# Mutating a minibinder against a peptidase A1 domain

The target is a peptidase A1 domain-containing protein, a relative of pepsin, and the sequence may cover just one of its domains.

Target sequence: MVVACPGGCQAIMDTGTSLLIGPPDPILNILKSINAQTTSTGEYIVSCDDVQSLPDIVFTINGVAYPVPASAYIRRGQTDICYSNLYIDTSGSFRPWVLGDVFLRLYFTVFDRANNRI

Starting binder, 93 residues: ERYRYRYGGLDVEEEDGYLVVYIRDPDYPDIEFRVIIAAVDDVALFLAVIESEEELSEEEIRRLKRRLEEAIEPFMERFPDYEIWYQYVVRRR

Backbone model:
């Protein structure tokens, strides 16, 4: 397993995105752990042959661990190229993690009531 | 804690785990330039963000990329034994 945020995560649940968006150093640590490669446009890719051996990414929120398997954080692209659903926050505002559909579809019923308010 | 200082004439914000370097070019006053710098193990990420209200031409993007590369060179010298991941993102405001 790979720990996304040692000491726990500050996170926002966002039904408006499918992605997992986080701070630069935790994201970079995860990408190194899964042997990702970069593209010039900010995408992170792995060999699709590797996906079944990739670890869970564990988010700890309010003391509760939420594992996310590679089948959730990796999506298929072309034949041998698989794309990560992990993104680095580009705002520079030091925002918390933004956990989108990749996360919510695993744990949706737990967060639906809390996140539907304005 | 967040720390703000100047380095090489540029405004820098530093927090545990990463830096944000703010760059301005008087020829492009409506464009915000920042470089997010993070390092883990033997990799240093330099993520250049060009934020503009208007669409930029290919020539303008190339010129801005060169300006950014020149501005961040002193920061790259702080990571001599690292594999450099250098990426550009152009955002519309």
């Amino acid at each position: 397993m790979v720990v996304a945020c040692p000491g726990g995560c500050q996170a926002i649940m966002d039904t408006g995105t499918s992605l997992l968006i986080g701070p630069p150093d935790p994201i970079l640590n995860i990408l190194k752990s899964i042997n990702a490669q970069t593209t010039s446009t900010g995408e992170y890719i792995v060999s699709c042959d590797d996906v079944q051996s990739l670890p869970d990414i564990v988010f700890t929120i309010n003391g509760v661990a939420y594992p996310v398997p590679a089948s959730a954080y990796i999506r298929r692209g072309q034949t041998d190229i698989c794309y990560s659903n992990l993104y680095i926050d580009t705002s520079g505002s030091f925002r918390p993690w933004v956990l989108g559909d990749v996360f919510l579809r695993l744990y949706f019923t737990v967060f639906d009531r809390a996140n539907n308010r304005i | 804690e967040r720390y703000r200082y100047r380095y090489g004439g540029l405004d820098v914000e530093e927090e545990d785990g990463y830096l944000v370097v703010y760059i301005r070019d008087p020829d492009y006053p409506d464009i915000e330039f920042r470089v997010i710098i993070a390092a883990v193990d033997d990799v240093a990420l330099f993520l250049a963000v060009i934020e503009s209200e208007e669409e930029l031409s290919e020539e303008e993007i190339r010129r801005l990329k060169r300006r950014l590369e020149e501005a961040i060179e002193p920061f790259m010298e702080r990571f001599p034994d690292y594999e450099i991941w250098y990426q550009y993102v152009v955002r519309r405001r």

The target's site spans helical residues from Pro24 to Lys32, strand residues including Thr38, Tyr44 and Ile88, and a loop running through Thr90 to Phe94. The binder meets it mainly with its strands.

All structures and outcomes here are computed, not measured. Every mutation is in the binder, and each mutant is compared with the baseline, the best design so far.

## Gly17Ala + Ala38Pro

Binder Gly17 grazes target Asp25, while binder Ala38 rests against target Pro24 and Asp25. Is this mutant a stronger binder?

Prediction: No, it is far weaker, with no reliable pose. Proline may disrupt the strand by removing a backbone hydrogen-bond donor, but the mutations are not separated.

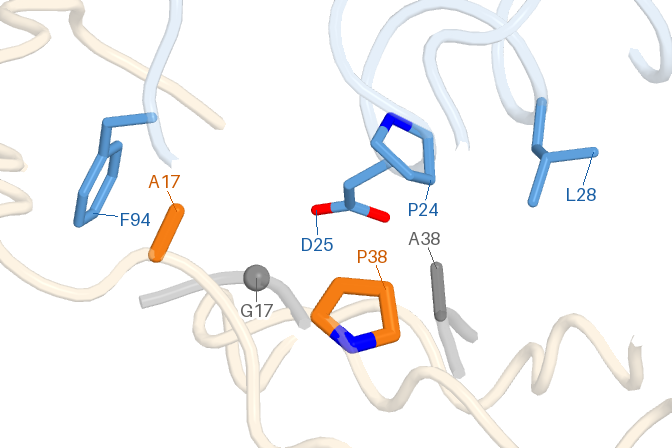
Gly17Ala + Ala38Pro near target Pro24, Asp25, Leu28 and Phe94, with old side chains gray, new ones orange and target residues blue. Throughout, dashed lines are the polar contacts of just the one model drawn; the text follows the consensus of the predictions, so the two can differ.

## Val43Phe

Binder Val43, on a strand, lies against target Lys32. How does Val43Phe look for binding?

Prediction: Poor; binding deteriorates. The phenylalanine reaches target Leu28 as well as Lys32, but the ring may be too bulky to sit comfortably against this helix.

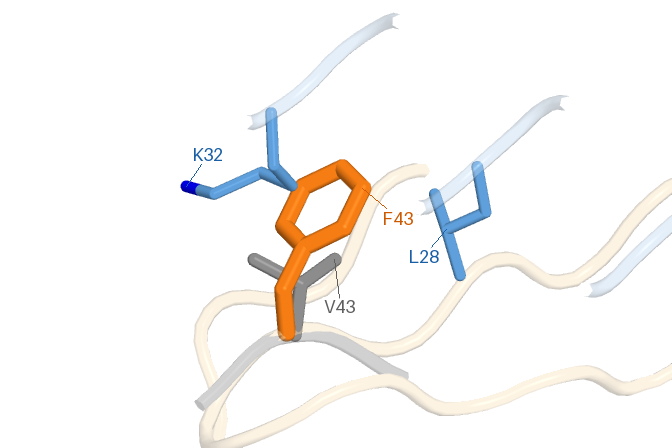
Val43Phe with target Leu28 and Lys32.

## Leu19Ala

Binder Leu19 is a strand residue without lasting target contact. Statement: Leu19Ala would impair recognition of the target. True?

Prediction: Not true; recognition improves, and this becomes the baseline. Alanine makes no lasting contact either, so any benefit is presumably indirect, perhaps through the binder's own packing.

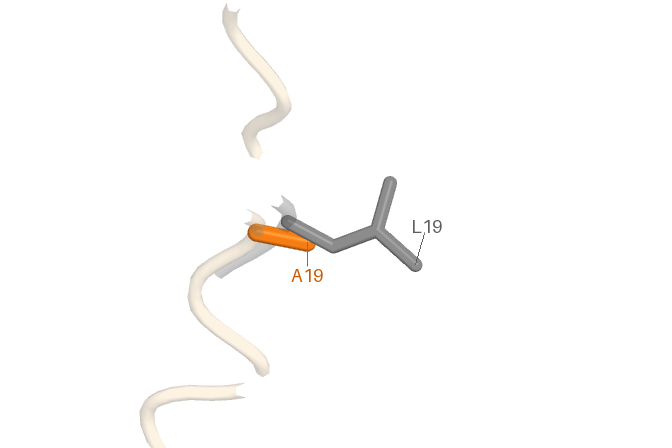
Leu19Ala, with no target residue close enough to draw.

## Glu14Asp + Asp41Arg

Binder Glu14 brushes target Phe94, and binder Asp41, in a loop, brushes target Lys32. Does this pair damage the interface?

Prediction: Yes, binding likely suffers greatly. Binder Asp14 has no steady contact, while Arg41 forms a salt bridge with target Asp25 and a hydrogen bond with Asn29. The pose shifts, gaining some contacts but losing packing on target Phe94 and Pro24. The new polar bonds may come at the expense of the overall fit.

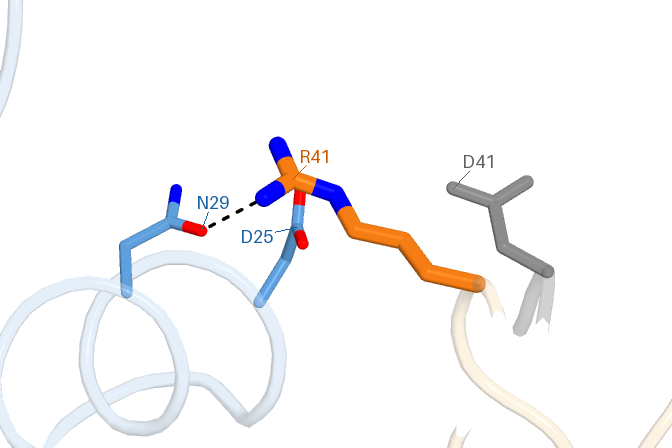
Asp41Arg with target Asp25 and Asn29, the old binder overlaid on the new pose.

## Glu15Tyr + Glu70Arg

Binder Glu15, on a strand, lies against target Phe94; the binder's helical Glu70 has no steady target contact. Is this mutant a stronger binder?

Prediction: Yes, stronger, and both mutations join the baseline. Binder Tyr15 packs against target Phe94 and hydrogen-bonds to the backbone of Gly92, while binder Arg2, Tyr18 and Val20 let go of Phe94. An aromatic ring plausibly suits that partner better than a carboxylate, though binder Arg70, still without steady contact, could also contribute.

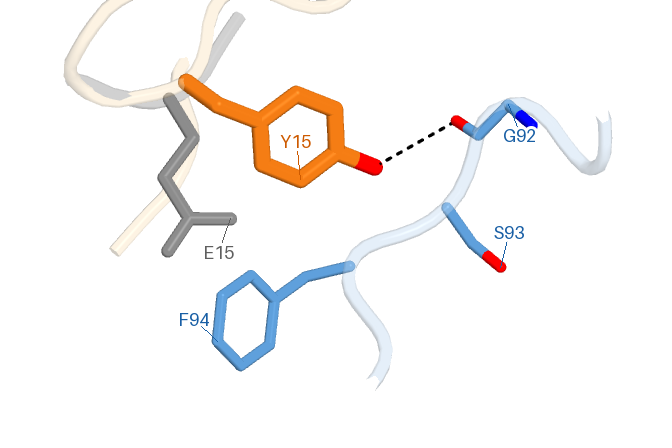
Glu15Tyr with target Gly92, Ser93 and Phe94.

## Arg34Tyr + Leu47Ser

Binder Arg34 hydrogen-bonds to the backbone of target Thr90 and Ser91, and binder Leu47 packs against target Ile88. How does this pair look for binding?

Prediction: Very poor; binding deteriorates sharply. Binder Tyr34 lies along the target loop, keeping the Thr90 bond but not the Ser91 bond. Binder Ser47 only grazes target Thr90, and binder Tyr15 leaves target Phe94. Lost hydrophobic packing on Ile88 is a plausible cause, but either mutation could be responsible.

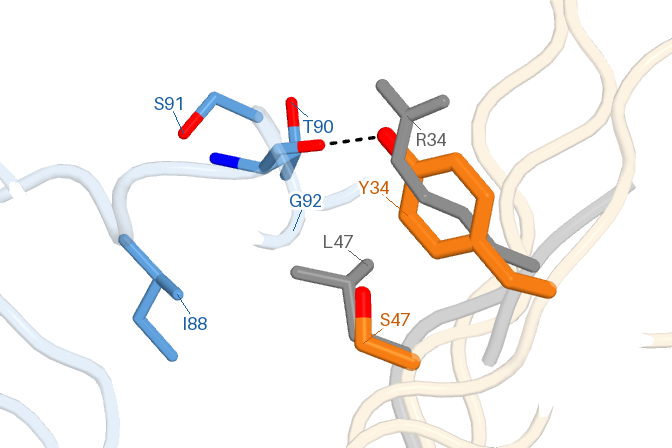
Arg34Tyr + Leu47Ser with target Ile88, Thr90, Ser91 and Gly92.

## Arg34Tyr + Arg91Tyr

Binder Arg34 grips the target backbone at Thr90 and Ser91, and binder Arg91 also hydrogen-bonds to Thr90. Statement: this pair would impair recognition. True?

Prediction: True, recognition is severely impaired. Binder Tyr34 keeps only the Thr90 backbone bond, Tyr91 scarcely reaches Thr90, and binder Tyr88 loses its backbone bond to target Ser40. This loop may prefer flexible hydrogen-bond donors to rigid rings, although neither mutation is tested alone.

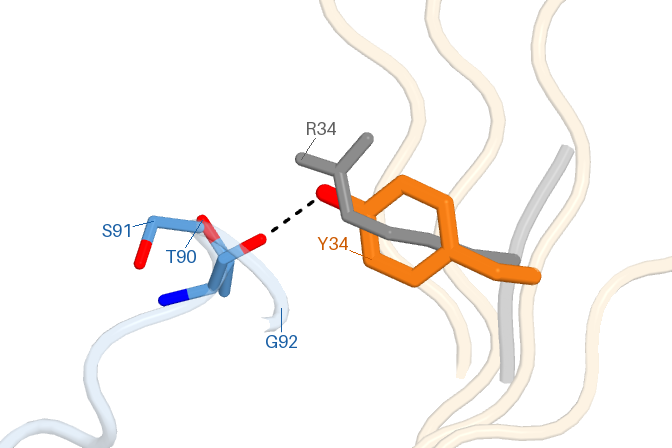
Arg34Tyr with target Thr90, Ser91 and Gly92.

## Gly17Asn

Binder Gly17 sits in a loop, just within reach of target Asp25. Does Gly17Asn damage the interface?

Prediction: Yes, binding likely suffers, even though the asparagine packs against target Asp25 and hydrogen-bonds to it. The binder loop may need a backbone shape that glycine adopts more easily.

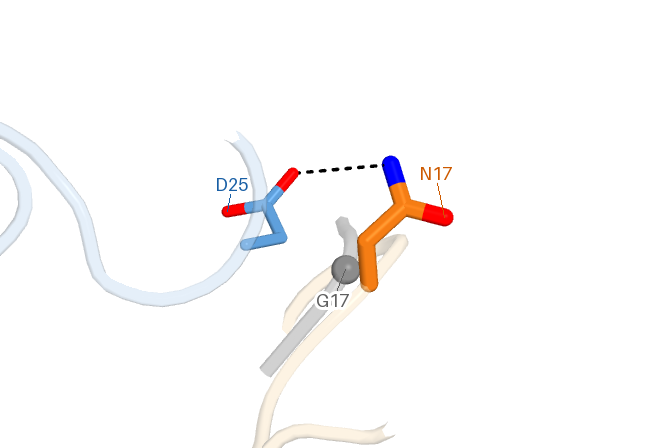
Gly17Asn with target Asp25.

## Asp16Glu + Arg91Lys

Binder Asp16 grazes target Asp25, and binder Arg91 hydrogen-bonds to target Thr90. Is this mutant a stronger binder?

Prediction: No, it binds about as well, and the baseline stays. Binder Glu16 and Lys91 repeat the old contacts, probably because each preserves the charge and Lys91 remains a flexible donor.

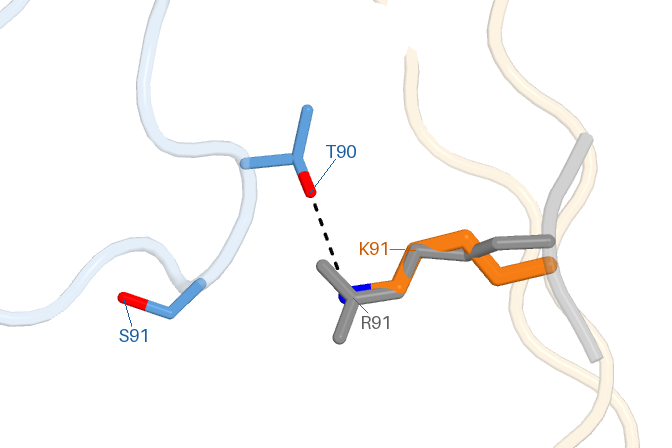
Arg91Lys with target Thr90 and Ser91.

## Tyr88Asn

Binder Tyr88, on a strand, shares a backbone-to-backbone hydrogen bond with target Ser40. How does Tyr88Asn look for binding?

Prediction: Very poor; binding falls steeply and no dependable pose emerges. The bond does not use the side chain, so the effect may be indirect: asparagine favors strands less than tyrosine does.

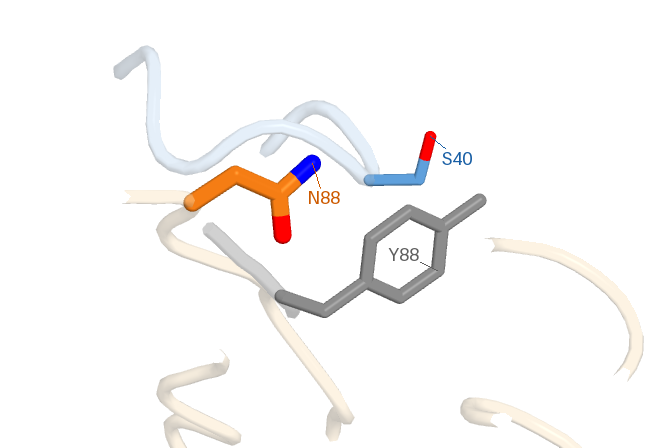
Tyr88Asn overlaid on the baseline pose, with target Ser40.

## Gln87Phe

Binder Gln87 hydrogen-bonds to target Tyr44 and the Thr39 backbone, and nestles against Ser40, Gly42 and Tyr44. Statement: Gln87Phe would impair recognition. True?

Prediction: True, recognition is badly impaired, leaving no trustworthy pose. Phenylalanine cannot reproduce the amide's hydrogen bonds and may crowd this polar spot.

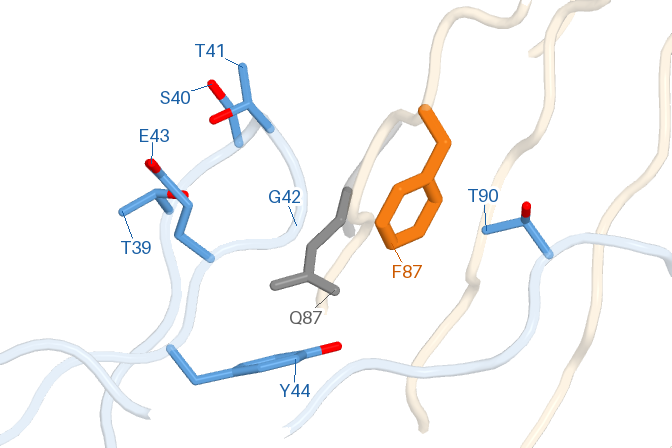
Gln87Phe overlaid on the baseline pose, with target Thr39 through Tyr44 and Thr90.

## Leu45Glu

Binder Leu45, on a strand, packs against target Leu28. Does Leu45Glu damage the interface?

Prediction: Yes, binding likely suffers heavily, and the binder cannot be placed with confidence. Burying a carboxylate against a hydrophobic patch is probably too costly.

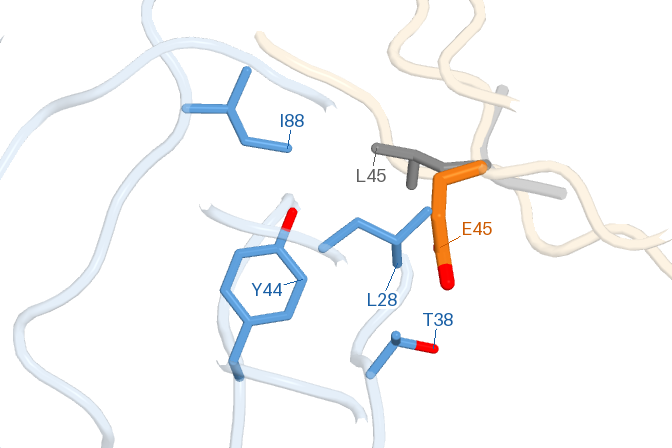
Leu45Glu overlaid on the baseline pose, with target Leu28, Thr38, Tyr44 and Ile88.

## Tyr88Glu

The baseline's Tyr88 meets target Ser40 backbone to backbone. Is the Tyr88Glu mutant a stronger binder?

Prediction: No, it is weaker. The glutamate has no steady target contact, although binder Ile36 now reaches target Gly92. As with asparagine, the replacement may support this strand less well than tyrosine.

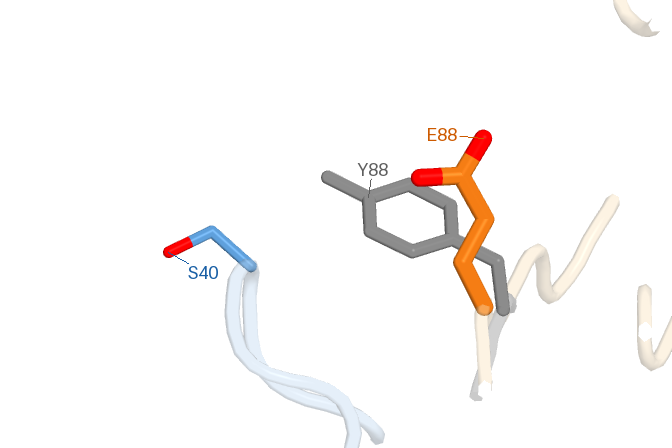
Tyr88Glu with target Ser40.

## Pro80Arg + Tyr86Phe

Binder Pro80, in a loop, has no lasting target contact, and binder Tyr86 brushes target Ser40. How does this pair look for binding?

Prediction: Promising; binding improves, and both mutations enter the baseline. Neither new residue steadily touches the target. Binder Trp85 gains packing on target Ala36, while the bonds from binder Gln87 and Tyr88 to the backbone of target Thr39 and Ser40 disappear. The strand may settle differently, but the contacts do not clearly explain the gain.

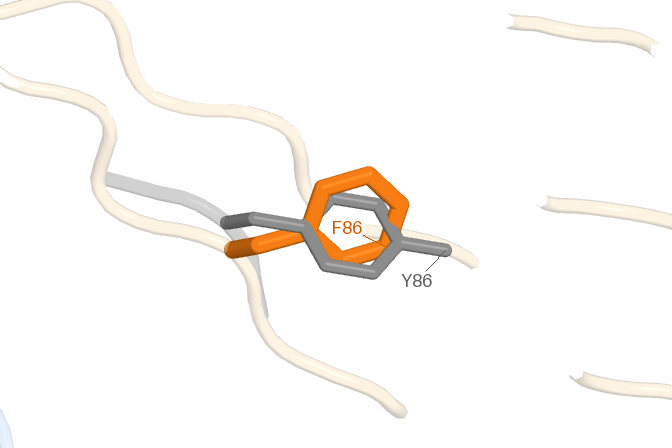
Tyr86Phe, with no target residue close enough to draw.

## Asp41Lys + Val43Phe

Binder Asp41 now has no steady target contact, and binder Val43 still rests on target Lys32. Statement: this pair would impair recognition. True?

Prediction: True, recognition is greatly impaired, with no reliable pose. Val43Phe alone was already unfavorable on an earlier baseline, and a positive charge near target Lys32 may add repulsion.

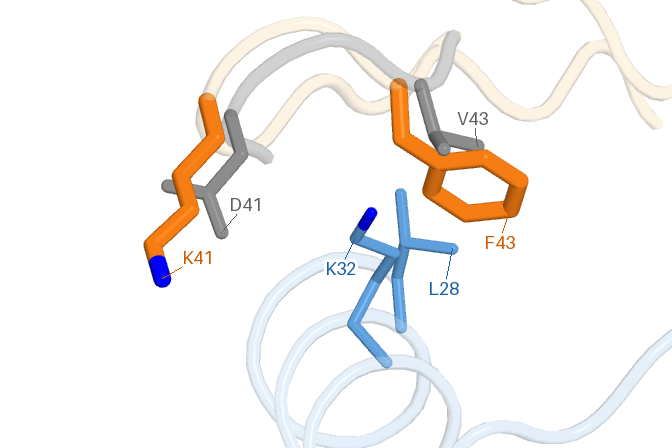
Asp41Lys + Val43Phe overlaid on the baseline pose, with target Leu28 and Lys32.

## Gly17Arg

Binder Gly17 still only skims target Asp25. Does Gly17Arg damage the interface?

Prediction: Yes, binding likely suffers. The arginine lies against target Asp25 without forming a salt bridge. Like the asparagine result, this suggests that glycine's backbone freedom matters more than added contact.

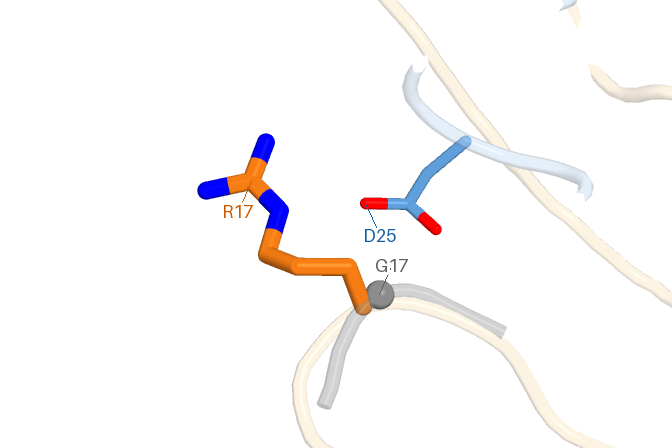
Gly17Arg with target Asp25.

## What this target wants

The best design carries Glu15Tyr + Leu19Ala + Glu70Arg + Pro80Arg + Tyr86Phe. It has a confidently modelled interface and is predicted to bind far better than the start.

Final binder: ERYRYRYGGLDVEEYDGYAVVYIRDPDYPDIEFRVIIAAVDDVALFLAVIESEEELSEEEIRRLKRRLERAIEPFMERFRDYEIWFQYVVRRR

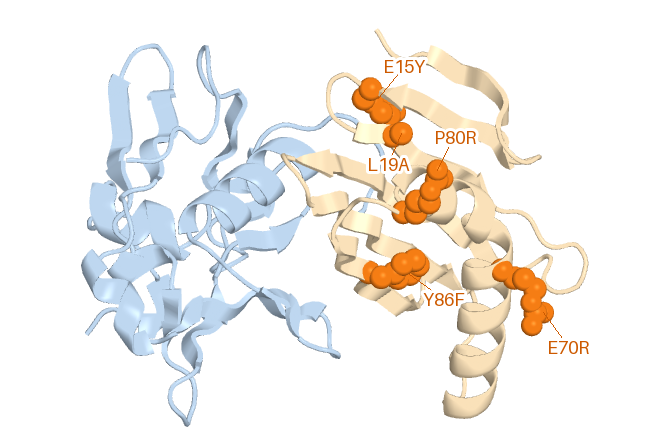
The final complex, target pale blue and binder pale orange, with side chains that differ from the start as orange spheres.

The predictions favor a hydrophobic center. Binder Leu45 and Leu47 cover target Ile88, Leu45 also meets Leu28, and binder Trp85, never mutated, spans target Leu28, Leu31, Ala36, Thr38 and Tyr44. Along the target helix, binder Ala38 fits against Pro24, while compact Val43 and acidic Asp42 meet Lys32.

Around that center, they favor hydrogen-bonding side chains: binder Gln87 at target Gly42 and Tyr44, and binder Arg34 with arginine or lysine at 91 by target Thr90. Binder Tyr15 offers both a ring for target Phe94 and a bond to Gly92.

They favor keeping binder Gly17 and Tyr88, and avoiding a negative charge at 45 or phenylalanine at 43 or 87. With less certainty, since these came only in pairs, they also disfavor proline at 38, serine at 47, tyrosine at 34 or 91, and a positive charge at 41.